# Substitutions in a minibinder against an AAA+ ATPase domain-containing protein

The starting design is a 64-residue helical minibinder modelled against an AAA+ ATPase domain-containing protein, of which the sequence shown may be one domain.

Target: MTRSIYIISGPAGVGKSTTSRKLVEHLDRSSYISGDDISHLPVNGRGKPWICQETHKLTWINILSLVKNLIEFNYDVVIDYVTFPTEANWLASELESINVRIIYVVFMVDDETIIRRDQLRDPTIQMGARSVILLNEFKEALKDERHILNTQAYSVDQIDEVIEEILNNNRFLIS

Starting design: QSMEELPSAVRYIVREVARASGKYTDEEVLNLSPEDVAAIQASPEFKALKAEAENDPALEKAYQ

Modelled complex:
Amino acid sequence: MTRSIYIISGPAGVGKSTTSRKLVEHLDRSSYISGDDISHLPVNGRGKPWICQETHKLTWINILSLVKNLIEFNYDVVIDYVTFPTEANWLASELESINVRIIYVVFMVDDETIIRRDQLRDPTIQMGARSVILLNEFKEALKDERHILNTQAYSVDQIDEVIEEILNNNRFLIS
Amino acid sequence: QSMEELPSAVRYIVREVARASGKYTDEEVLNLSPEDVAAIQASPEFKALKAEAENDPALEKAYQ
């Protein structure tokens, strides 16, 4: 049976983790990888993966190793992590010899929505002007929008519709 | 090292330094050569922004 790897990406505040957890529960034989959790395997001497190259590389090498093991034991894999096309394509290239489907979805909202959601947070944790940095990085990286799923129009009650879109829309397939 | 191999915040800072320099078109900023990326990372402007970003809780929140 051909197994699937789901890479669920996007900036903070777009529903990435909630949807990833629901997706893994929907699949009959599945596993969940939090990229943030993997990035914390080093303790002393850890750099931040979004700025430290060593930690960024180590995190992805560890994710790849886990994915290979889970696929070998016949699990689908849901990867919940901020992932750009470079990392997604690298993962696909490293798995080229294995018969798997790789689905890459970047959750997005518009600038107005991400700014409004940031303003509703506790003032001590607001990102301010930086709330759109990752949003703009994703817009620049995903020029044709094929992998983008806009989530601003979905309520909590509609999470099953988001999951069906991820499962059934071939536009998200990278391999 | 190519732009795509850099951590996401490093890519952002490289592009911000490139834009501020006035040496590149918008297209060139998105497609910087490895030589330009290395030169920007060695610059005082990059090093200052990287140090600031490493200690910014709002930026940390954005990249988690």
């Amino acid at each position: 049976m051909t197994r699937s790897i789901y890479i669920i990406s996007g900036p903070a505040g777009v529903g990435k983790s909630t949807t990833s957890r629901k997706l893994v529960e929907h699949l009959d034989r599945s596993s969940y990888i939090s990229g943030d959790d993997i990035s914390h395997l080093p303790v002393n001497g850890r750099g931040k993966p979004w700025i430290c190259q060593e930690t960024h590389k180590l995190t992805w090498i560890n994710i790849l190793s886990l994915v290979k093991n889970l696929i070998e034991f016949n699990y689908d894999v849901v990867i919940d992590y901020v992932t750009f096309p470079t990392e997604a394509n690298w993962l696909a290239s490293e798995l080229e010899s294995i018969n798997v489907r790789i689905i890459y979805v970047v959750f997005m909202v518009d600038d107005e929505t991400i700014i409004r959601r940031d303003q509703l947070r506790d003032p001590t944790i607001q990102m301010g002007a930086r709330s759109v940095i990752l949003l703009n990085e994703f817009k620049e990286a995903l020029k044709d929008e094929r992998h983008i799923l806009n989530t601003q129009a979905y309520s909590v009650d509609q999470i099953d519709e988001v999951i069906e879109e991820i499962l059934n829309n071939n536009r998200f397939l990278i391999s | 090292q190519s732009m795509e191999e850099l951590p996401s915040a490093v890519r952002y800072i490289v592009r911000e330094v490139a834009r501020a320099s006035g040496k590149y078109t918008d297209e060139e900023v998105l497609n910087l050569s490895p030589e330009d990326v290395a030169a920007i990372q060695a610059s005082p402007e990059f090093k200052a922004l990287k140090a600031e970003a490493e200690n910014d809780p709002a930026l940390e929140k954005a990249y988690q």

All structures are computed, and every gain, loss or preservation of binding is a prediction rather than a measurement.

The binder's N-terminal loop and helix 1 lie against target Trp50, Ile51, Phe84, Ile133 and Glu137, with binder Ala9 hydrogen-bonded to Trp50 backbone to backbone. Helix 4 meets target Ile51, and helix 5 covers target Trp50, Met127, Arg130 and Leu134. Salt bridges join binder Arg15, Asp56 and Glu60 to target Glu137, Arg130 and Lys48, respectively.

Substitutions always refer to the binder. Each mutant is built from and compared with the template, the best design so far.

## p.Pro7Thr/p.Ile13Gln/p.Leu59Phe/p.Ala62Leu

The mutant p.Pro7Thr/p.Ile13Gln/p.Leu59Phe/p.Ala62Leu ranks level with the starting design and is not retained. Thr7 keeps proline's packing and adds hydrogen bonds to the backbone of target Trp50 and Ile51. In helix 5, Phe59 and Leu62 both reach target Ile133, while Gln13 gives up a marginal contact. The added contacts bring no net predicted gain.

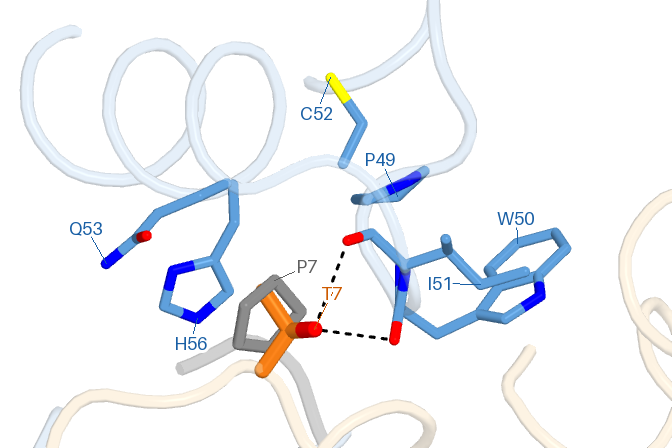
p.Pro7Thr beside target Trp50, Ile51, Gln53 and His56, with the old side chain gray, the new one orange and target residues blue. Only one of the repeated predictions is pictured each time, with dashes for its possible hydrogen bonds; the text counts only contacts that most of the models share.

## p.Lys50Tyr

The calculation favors p.Lys50Tyr, which becomes the template. Lysine in helix 4 only packs against target Ile51, whereas tyrosine also hydrogen-bonds to its backbone. A ring with a hydroxyl plausibly suits a spot offering both a nonpolar side chain and an accessible peptide group. Binder Ala9 and Leu59 also gain contact with target Ile51 and Trp50, respectively.

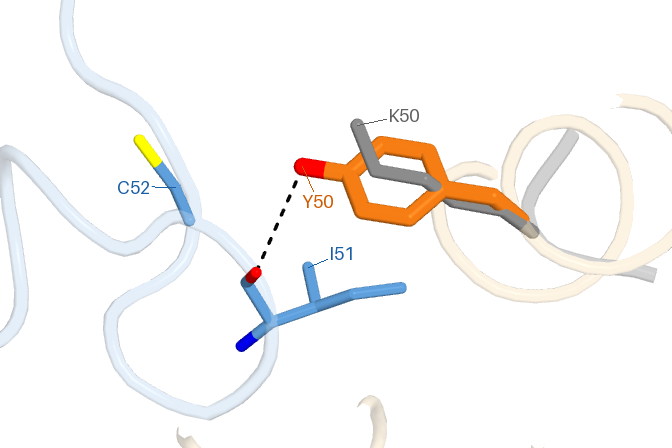
p.Lys50Tyr beside target Ile51 and Cys52.

## p.Tyr50Trp/p.Glu54His

With p.Tyr50Trp/p.Glu54His, the design scores far below the template, and no reliable complex is predicted. Tryptophan replaces the tyrosine bonded to target Ile51 with a bulkier ring, and histidine replaces a helix 4 acid that grazes target Lys48. Crowding or the lost charge could be responsible.

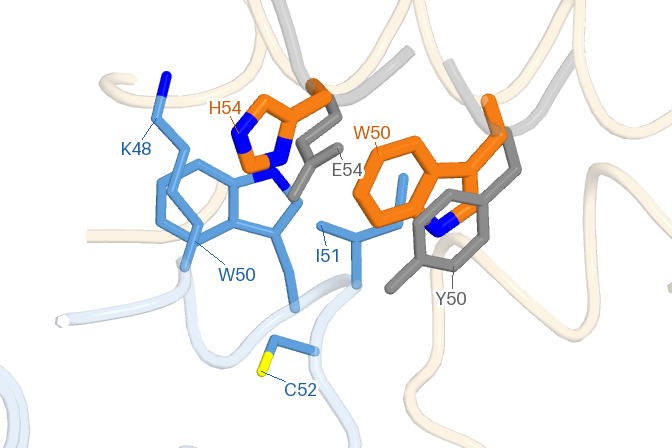
p.Glu54His and p.Tyr50Trp near target Lys48, Trp50 and Ile51.

## p.Ile13Met/p.Glu60Gln

The pair p.Ile13Met/p.Glu60Gln ranks far worse, with the binder's placement uncertain. Binder Ile13 only brushes target Ile51, but Glu60 pairs with target Lys48 and lies against target Trp50. Glutamine keeps the shape without the charge, so the lost salt bridge is a plausible, though not isolated, cause.

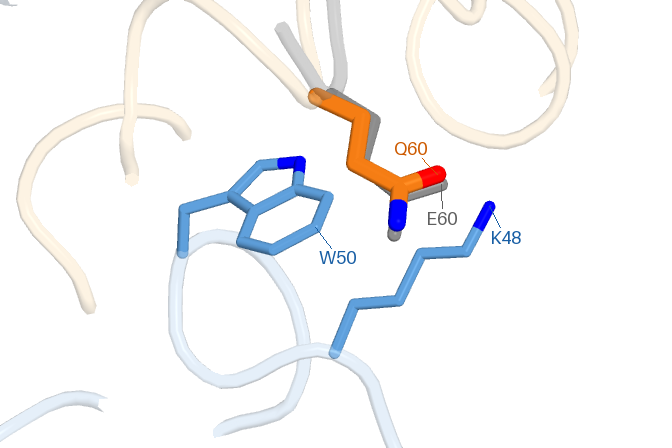
p.Glu60Gln near target Lys48 and Trp50.

## p.Tyr50Phe/p.Lys61Arg

The calculation rates p.Tyr50Phe/p.Lys61Arg about equal to the template, which stays. Phe50 still packs against target Ile51 but lacks the hydrogen-bonding hydroxyl. In helix 5, Arg61 keeps lysine's contact with target Met127 and adds hydrogen bonds to the backbone of target Ile125 and Gln126. The loss and gain may cancel.

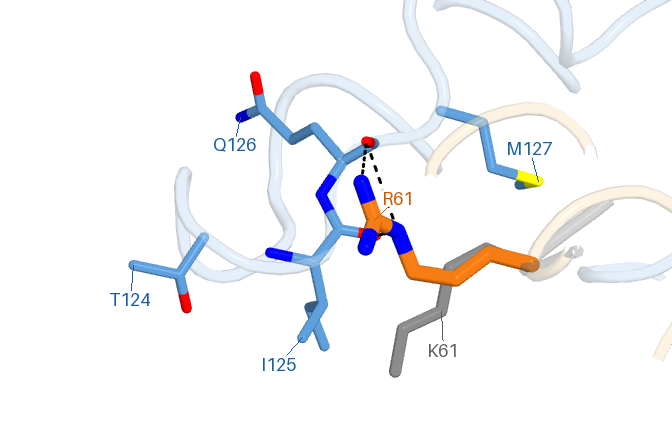
p.Lys61Arg beside the target loop from Thr124 to Met127.

## p.Leu6Gln/p.Arg11Gln/p.Tyr12Asp/p.Leu59Ile

The combination p.Leu6Gln/p.Arg11Gln/p.Tyr12Asp/p.Leu59Ile is strongly disfavored and yields no dependable binding mode. In the template, binder Arg11 pairs with target Glu137, Tyr12 covers target Ile133, and Leu59 lies against target Trp50 and Arg130, while Leu6 is peripheral. The mutant removes a positive charge, puts an acid at a nonpolar contact and reshapes another, so no single cause stands out.

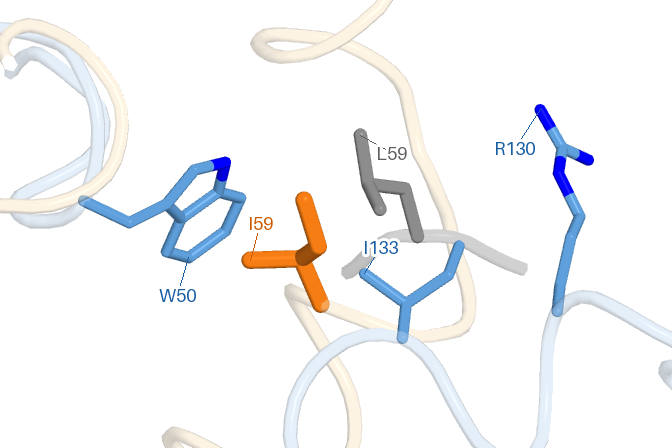
p.Leu59Ile near target Trp50, Arg130 and Ile133.

## p.Glu60Phe

On its own, p.Glu60Phe ranks far worse, and the binder cannot be placed with confidence. Phenylalanine might seem a good neighbor for target Trp50, but it is bulkier than glutamate and cannot form the salt bridge to target Lys48. Nonpolar surface appears to be no replacement for the acid.

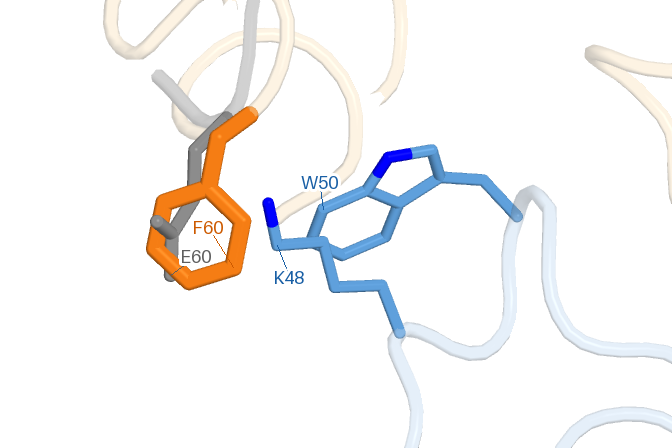
p.Glu60Phe near target Lys48 and Trp50.

## p.Glu60Arg

The charge reversal p.Glu60Arg scores below the template. Arg60 still packs against target Trp50, but the bridge to target Lys48 disappears, as does that between binder Asp56 and target Arg130. Every replacement of Glu60 tried is consistent with a need for negative charge, although the contacts do not explain why reversal costs less than the neutral residues.

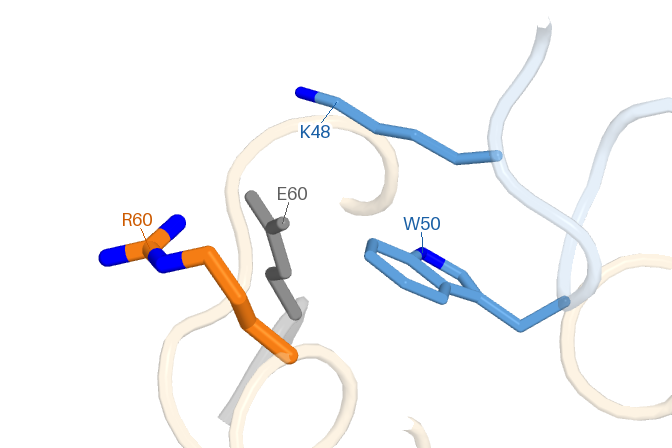
p.Glu60Arg near target Lys48 and Trp50.

## p.Glu4Ile/p.Glu5Met/p.Arg15Asp/p.Leu30Lys

The mutant p.Glu4Ile/p.Glu5Met/p.Arg15Asp/p.Leu30Lys is disfavored. Ile4 loses a backbone hydrogen bond to target Thr86, Met5 remains marginal, and Lys30 leaves target Glu140. Asp15 cannot keep arginine's salt bridge to target Glu137. Binder Ala9 also loses its backbone bond to target Trp50, suggesting that helix 1 sits differently.

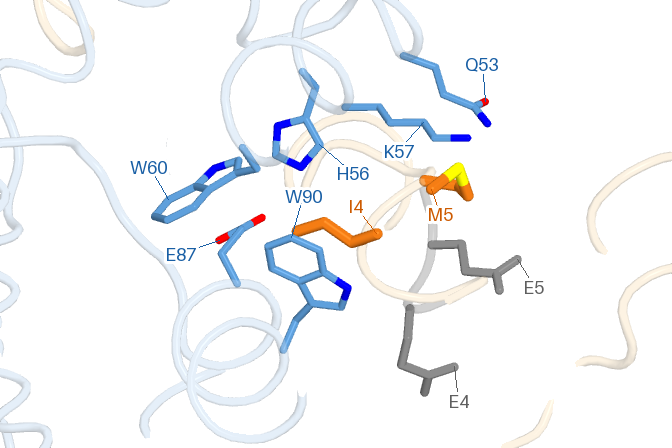
p.Glu5Met and p.Glu4Ile near target Gln53, Lys57 and Glu87, with the old binder laid onto the new pose.

## p.Leu30Met

Substituting p.Leu30Met leaves the ranking essentially unchanged, and leucine is kept. Both side chains pack from helix 2 against target Glu140, so this contact seems to accept either of these similarly sized nonpolar residues.

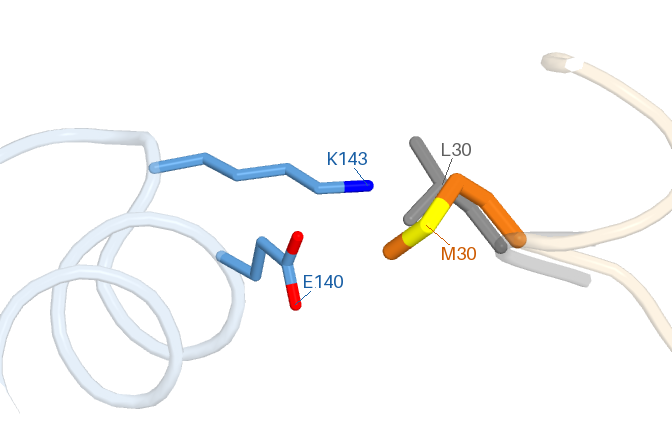
p.Leu30Met beside target Glu140 and Lys143.

## p.Glu4His/p.Tyr50Trp

The design carrying p.Glu4His/p.Tyr50Trp falls far below the template and has no trustworthy pose. Histidine replaces the loop residue bonded to target Thr86, and tryptophan again replaces the tyrosine at target Ile51. Both mutants with binder Trp50 fare badly while Phe50 is tolerated, which suggests a size limit, though tryptophan is never tested alone.

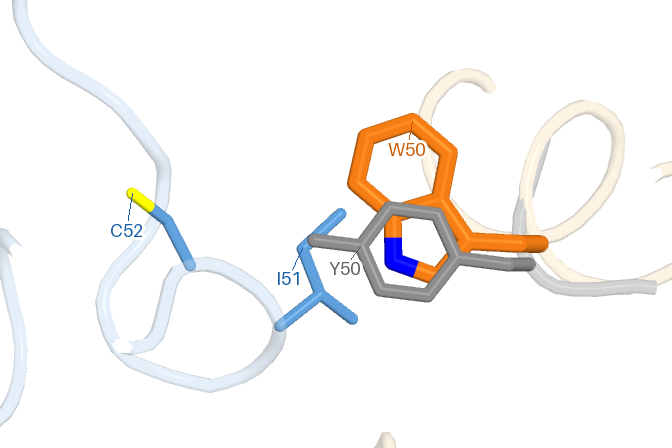
p.Tyr50Trp near target Ile51 and Cys52.

## p.Arg15Gln/p.Ala62Ile

The calculation strongly disfavors p.Arg15Gln/p.Ala62Ile and finds no convincing complex. Gln15 lacks the charge that pairs with target Glu137. Ile62 puts a β-branched side chain in helix 5, where alanine lightly contacts target Met127, Arg130 and Leu134. Leu62 was tolerated in an earlier combination, so size alone is an unlikely explanation.

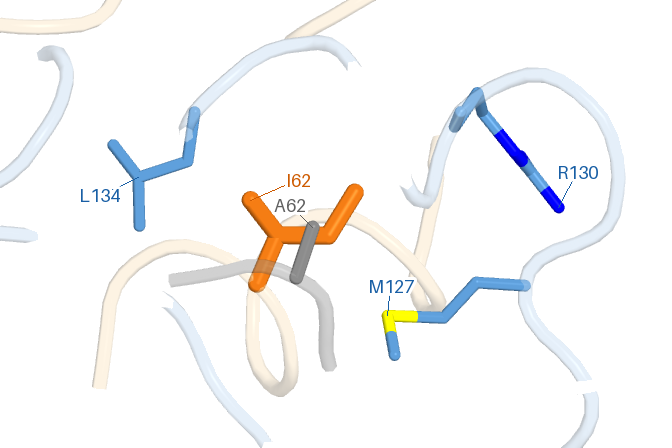
p.Ala62Ile near target Met127, Arg130 and Leu134.

## p.Arg11Lys

The single substitution p.Arg11Lys ranks worse. Lysine keeps the charge but not the salt bridge to target Glu137, and binder Pro7, Ala9 and Leu59 each lose some packing. The longer reach and forked hydrogen bonding of arginine probably matter at this helix 1 position.

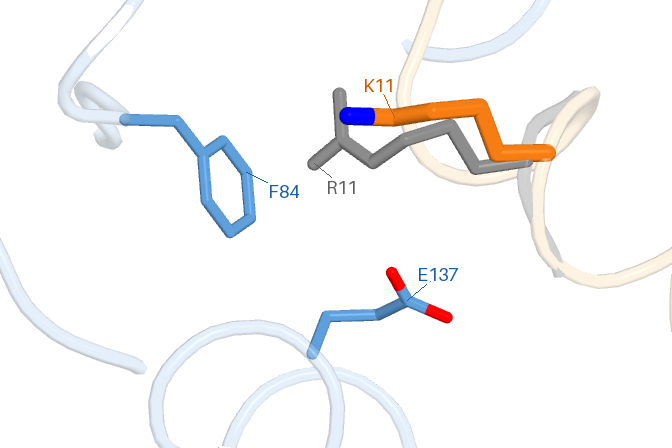
p.Arg11Lys near target Phe84 and Glu137.

## p.Glu4Asp/p.Lys61Arg

The pair p.Glu4Asp/p.Lys61Arg scores above the template and replaces it. Asp4 preserves the backbone hydrogen bond to target Thr86. Arg61 again donates hydrogen bonds to the backbone of target Ile125 and Gln126, now with binder Tyr50 intact. A guanidinium group suits exposed loop carbonyls, but a contribution from Asp4 cannot be excluded.

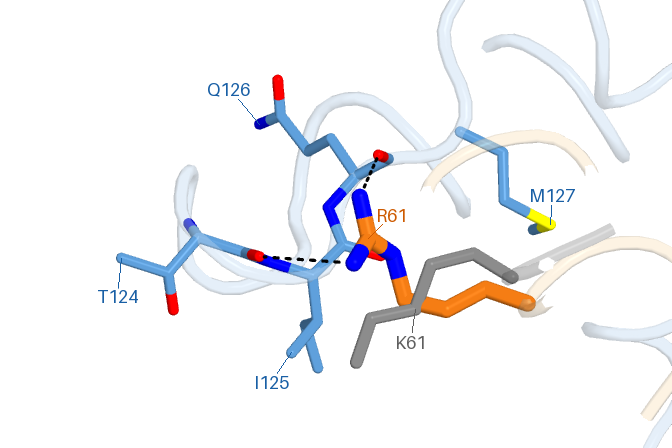
p.Lys61Arg beside target Ile125, Gln126 and Met127.

## p.Tyr12Met/p.Glu54Asp

The mutant p.Tyr12Met/p.Glu54Asp ranks better and is carried forward. Met12 packs against target Ile133 as tyrosine does. Asp54 keeps a backbone hydrogen bond to target Lys48 but no longer touches target Ile51. Binder Ala58 gains contact with target Arg130 while others are lost, so the contacts do not account for the improvement.

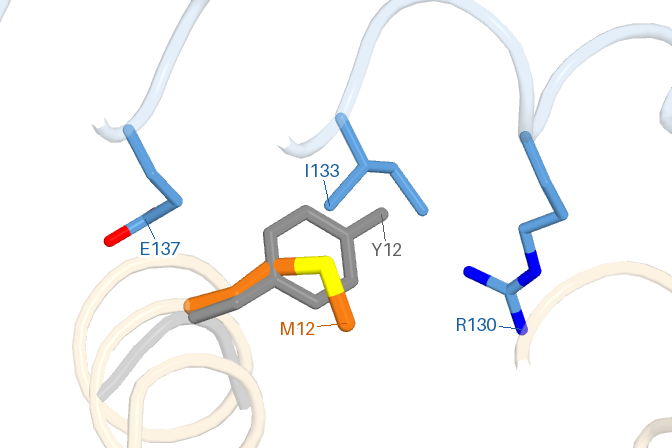
p.Tyr12Met near target Arg130, Ile133 and Glu137.

## p.Leu30Ile/p.Tyr63Val

With p.Leu30Ile/p.Tyr63Val, the design ranks far worse. Ile30 still meets target Glu140, and Val63 still meets target Trp50 and Leu134, so contacts alone do not explain the drop. Valine may fill the space beside helix 5 less well than tyrosine, and both new residues are β-branched, which helices tend to disfavor.

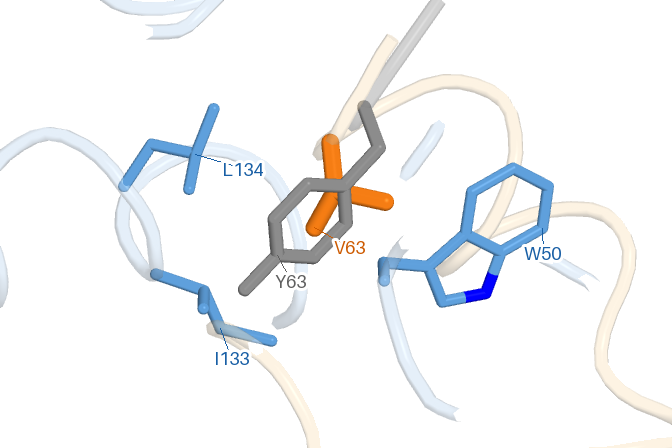
p.Tyr63Val near target Trp50, Ile133 and Leu134.

## p.Arg15Leu/p.Ala58Asn

The pair p.Arg15Leu/p.Ala58Asn scores far below the template. Leu15 forfeits salt bridges to target Glu137 and Glu140. Asn58, in helix 5, keeps contact with target Met127 but loses target Arg130, and binder Met12 slips off target Ile133. Every mutant lacking Arg15 is disfavored, consistent with a need for its charge, though each carries other substitutions.

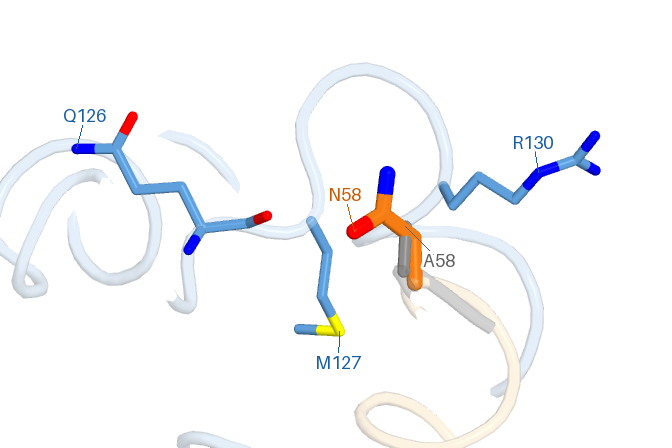
p.Ala58Asn near target Gln126, Met127 and Arg130.

## p.Pro7Leu/p.Ala9Gly/p.Val37Ile/p.Ala48Lys

The calculation favors p.Pro7Leu/p.Ala9Gly/p.Val37Ile/p.Ala48Lys, making it the template. Leu7 extends proline's packing on target Trp50, Ile51 and Gln53 to target Cys52 and His56. Gly9 gives up packing on target Trp50 but keeps the backbone hydrogen bond, and binder Ser8 gains a hydrogen bond to target Glu137. Binder Ile37 and Lys48 make no lasting target contact. Fuller packing by Leu7 may help, but its effect is not isolated.

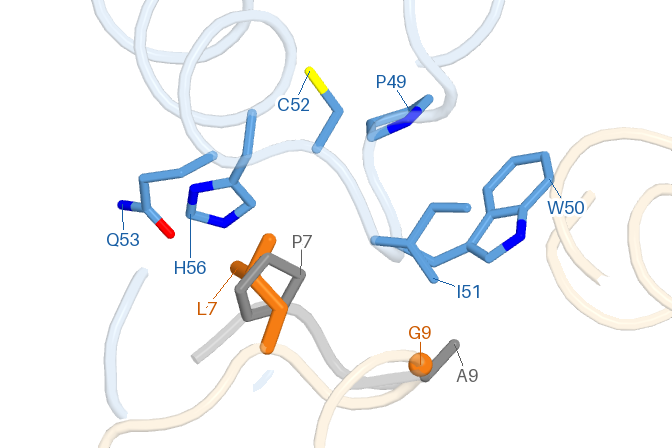
p.Pro7Leu and p.Ala9Gly beside target Trp50, Ile51, Cys52, Gln53 and His56.

## p.Leu59Val

The substitution p.Leu59Val is strongly disfavored. Valine keeps contact with target Arg130 but no longer reaches target Trp50. Phe59 was tolerated in one combination and Ile59 was part of a much poorer one, suggesting that this helix 5 position prefers a larger nonpolar residue without β-branching.

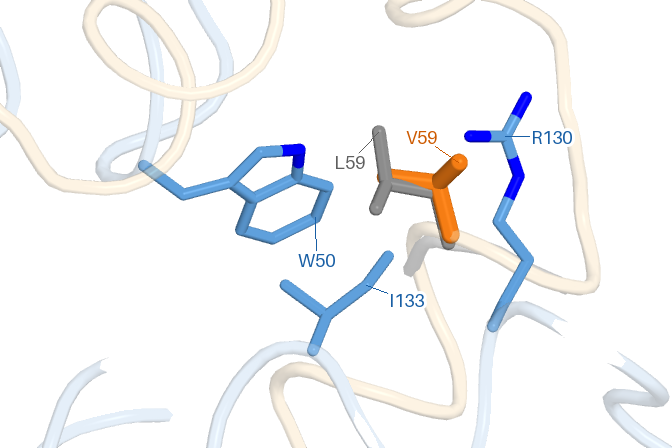
p.Leu59Val near target Trp50, Arg130 and Ile133.

## Final design

The best design carries p.Glu4Asp/p.Pro7Leu/p.Ala9Gly/p.Tyr12Met/p.Val37Ile/p.Ala48Lys/p.Lys50Tyr/p.Glu54Asp/p.Lys61Arg. It ranks far better than the starting design, and its interface is predicted with confidence, although binder Asp4 lies near the like-charged target Glu140.

Final sequence: QSMDELLSGVRMIVREVARASGKYTDEEVLNLSPEDIAAIQASPEFKKLYAEADNDPALERAYQ

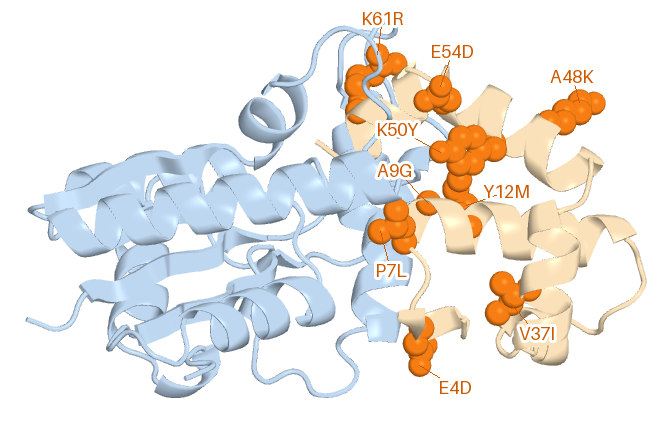
The final complex, with the target pale blue, the binder pale orange and side chains that differ from the start as orange spheres.

## What the predictions favor

The interface centers on target Trp50 and Ile51. The predictions favor enclosing them with binder Leu7, Val10, Leu59 and Tyr63, a small residue at binder position 9 that bonds backbone to backbone, and Tyr50 for both packing and a hydrogen bond. Binder Met12 covers target Ile133.

Around this core, they favor matched charges: binder Glu60 at target Lys48, Asp56 at target Arg130, and Arg11 and Arg15 at target Glu137 and Glu140. Binder Arg61 supplies hydrogen bonds to the target backbone at Ile125 and Gln126.

Single substitutions argue against replacing binder Glu60 with phenylalanine or arginine, Arg11 with lysine, or Leu59 with valine. Combined substitutions argue, less directly, against losing Arg15, placing tryptophan at binder position 50, or putting β-branched residues at binder positions 62 and 63.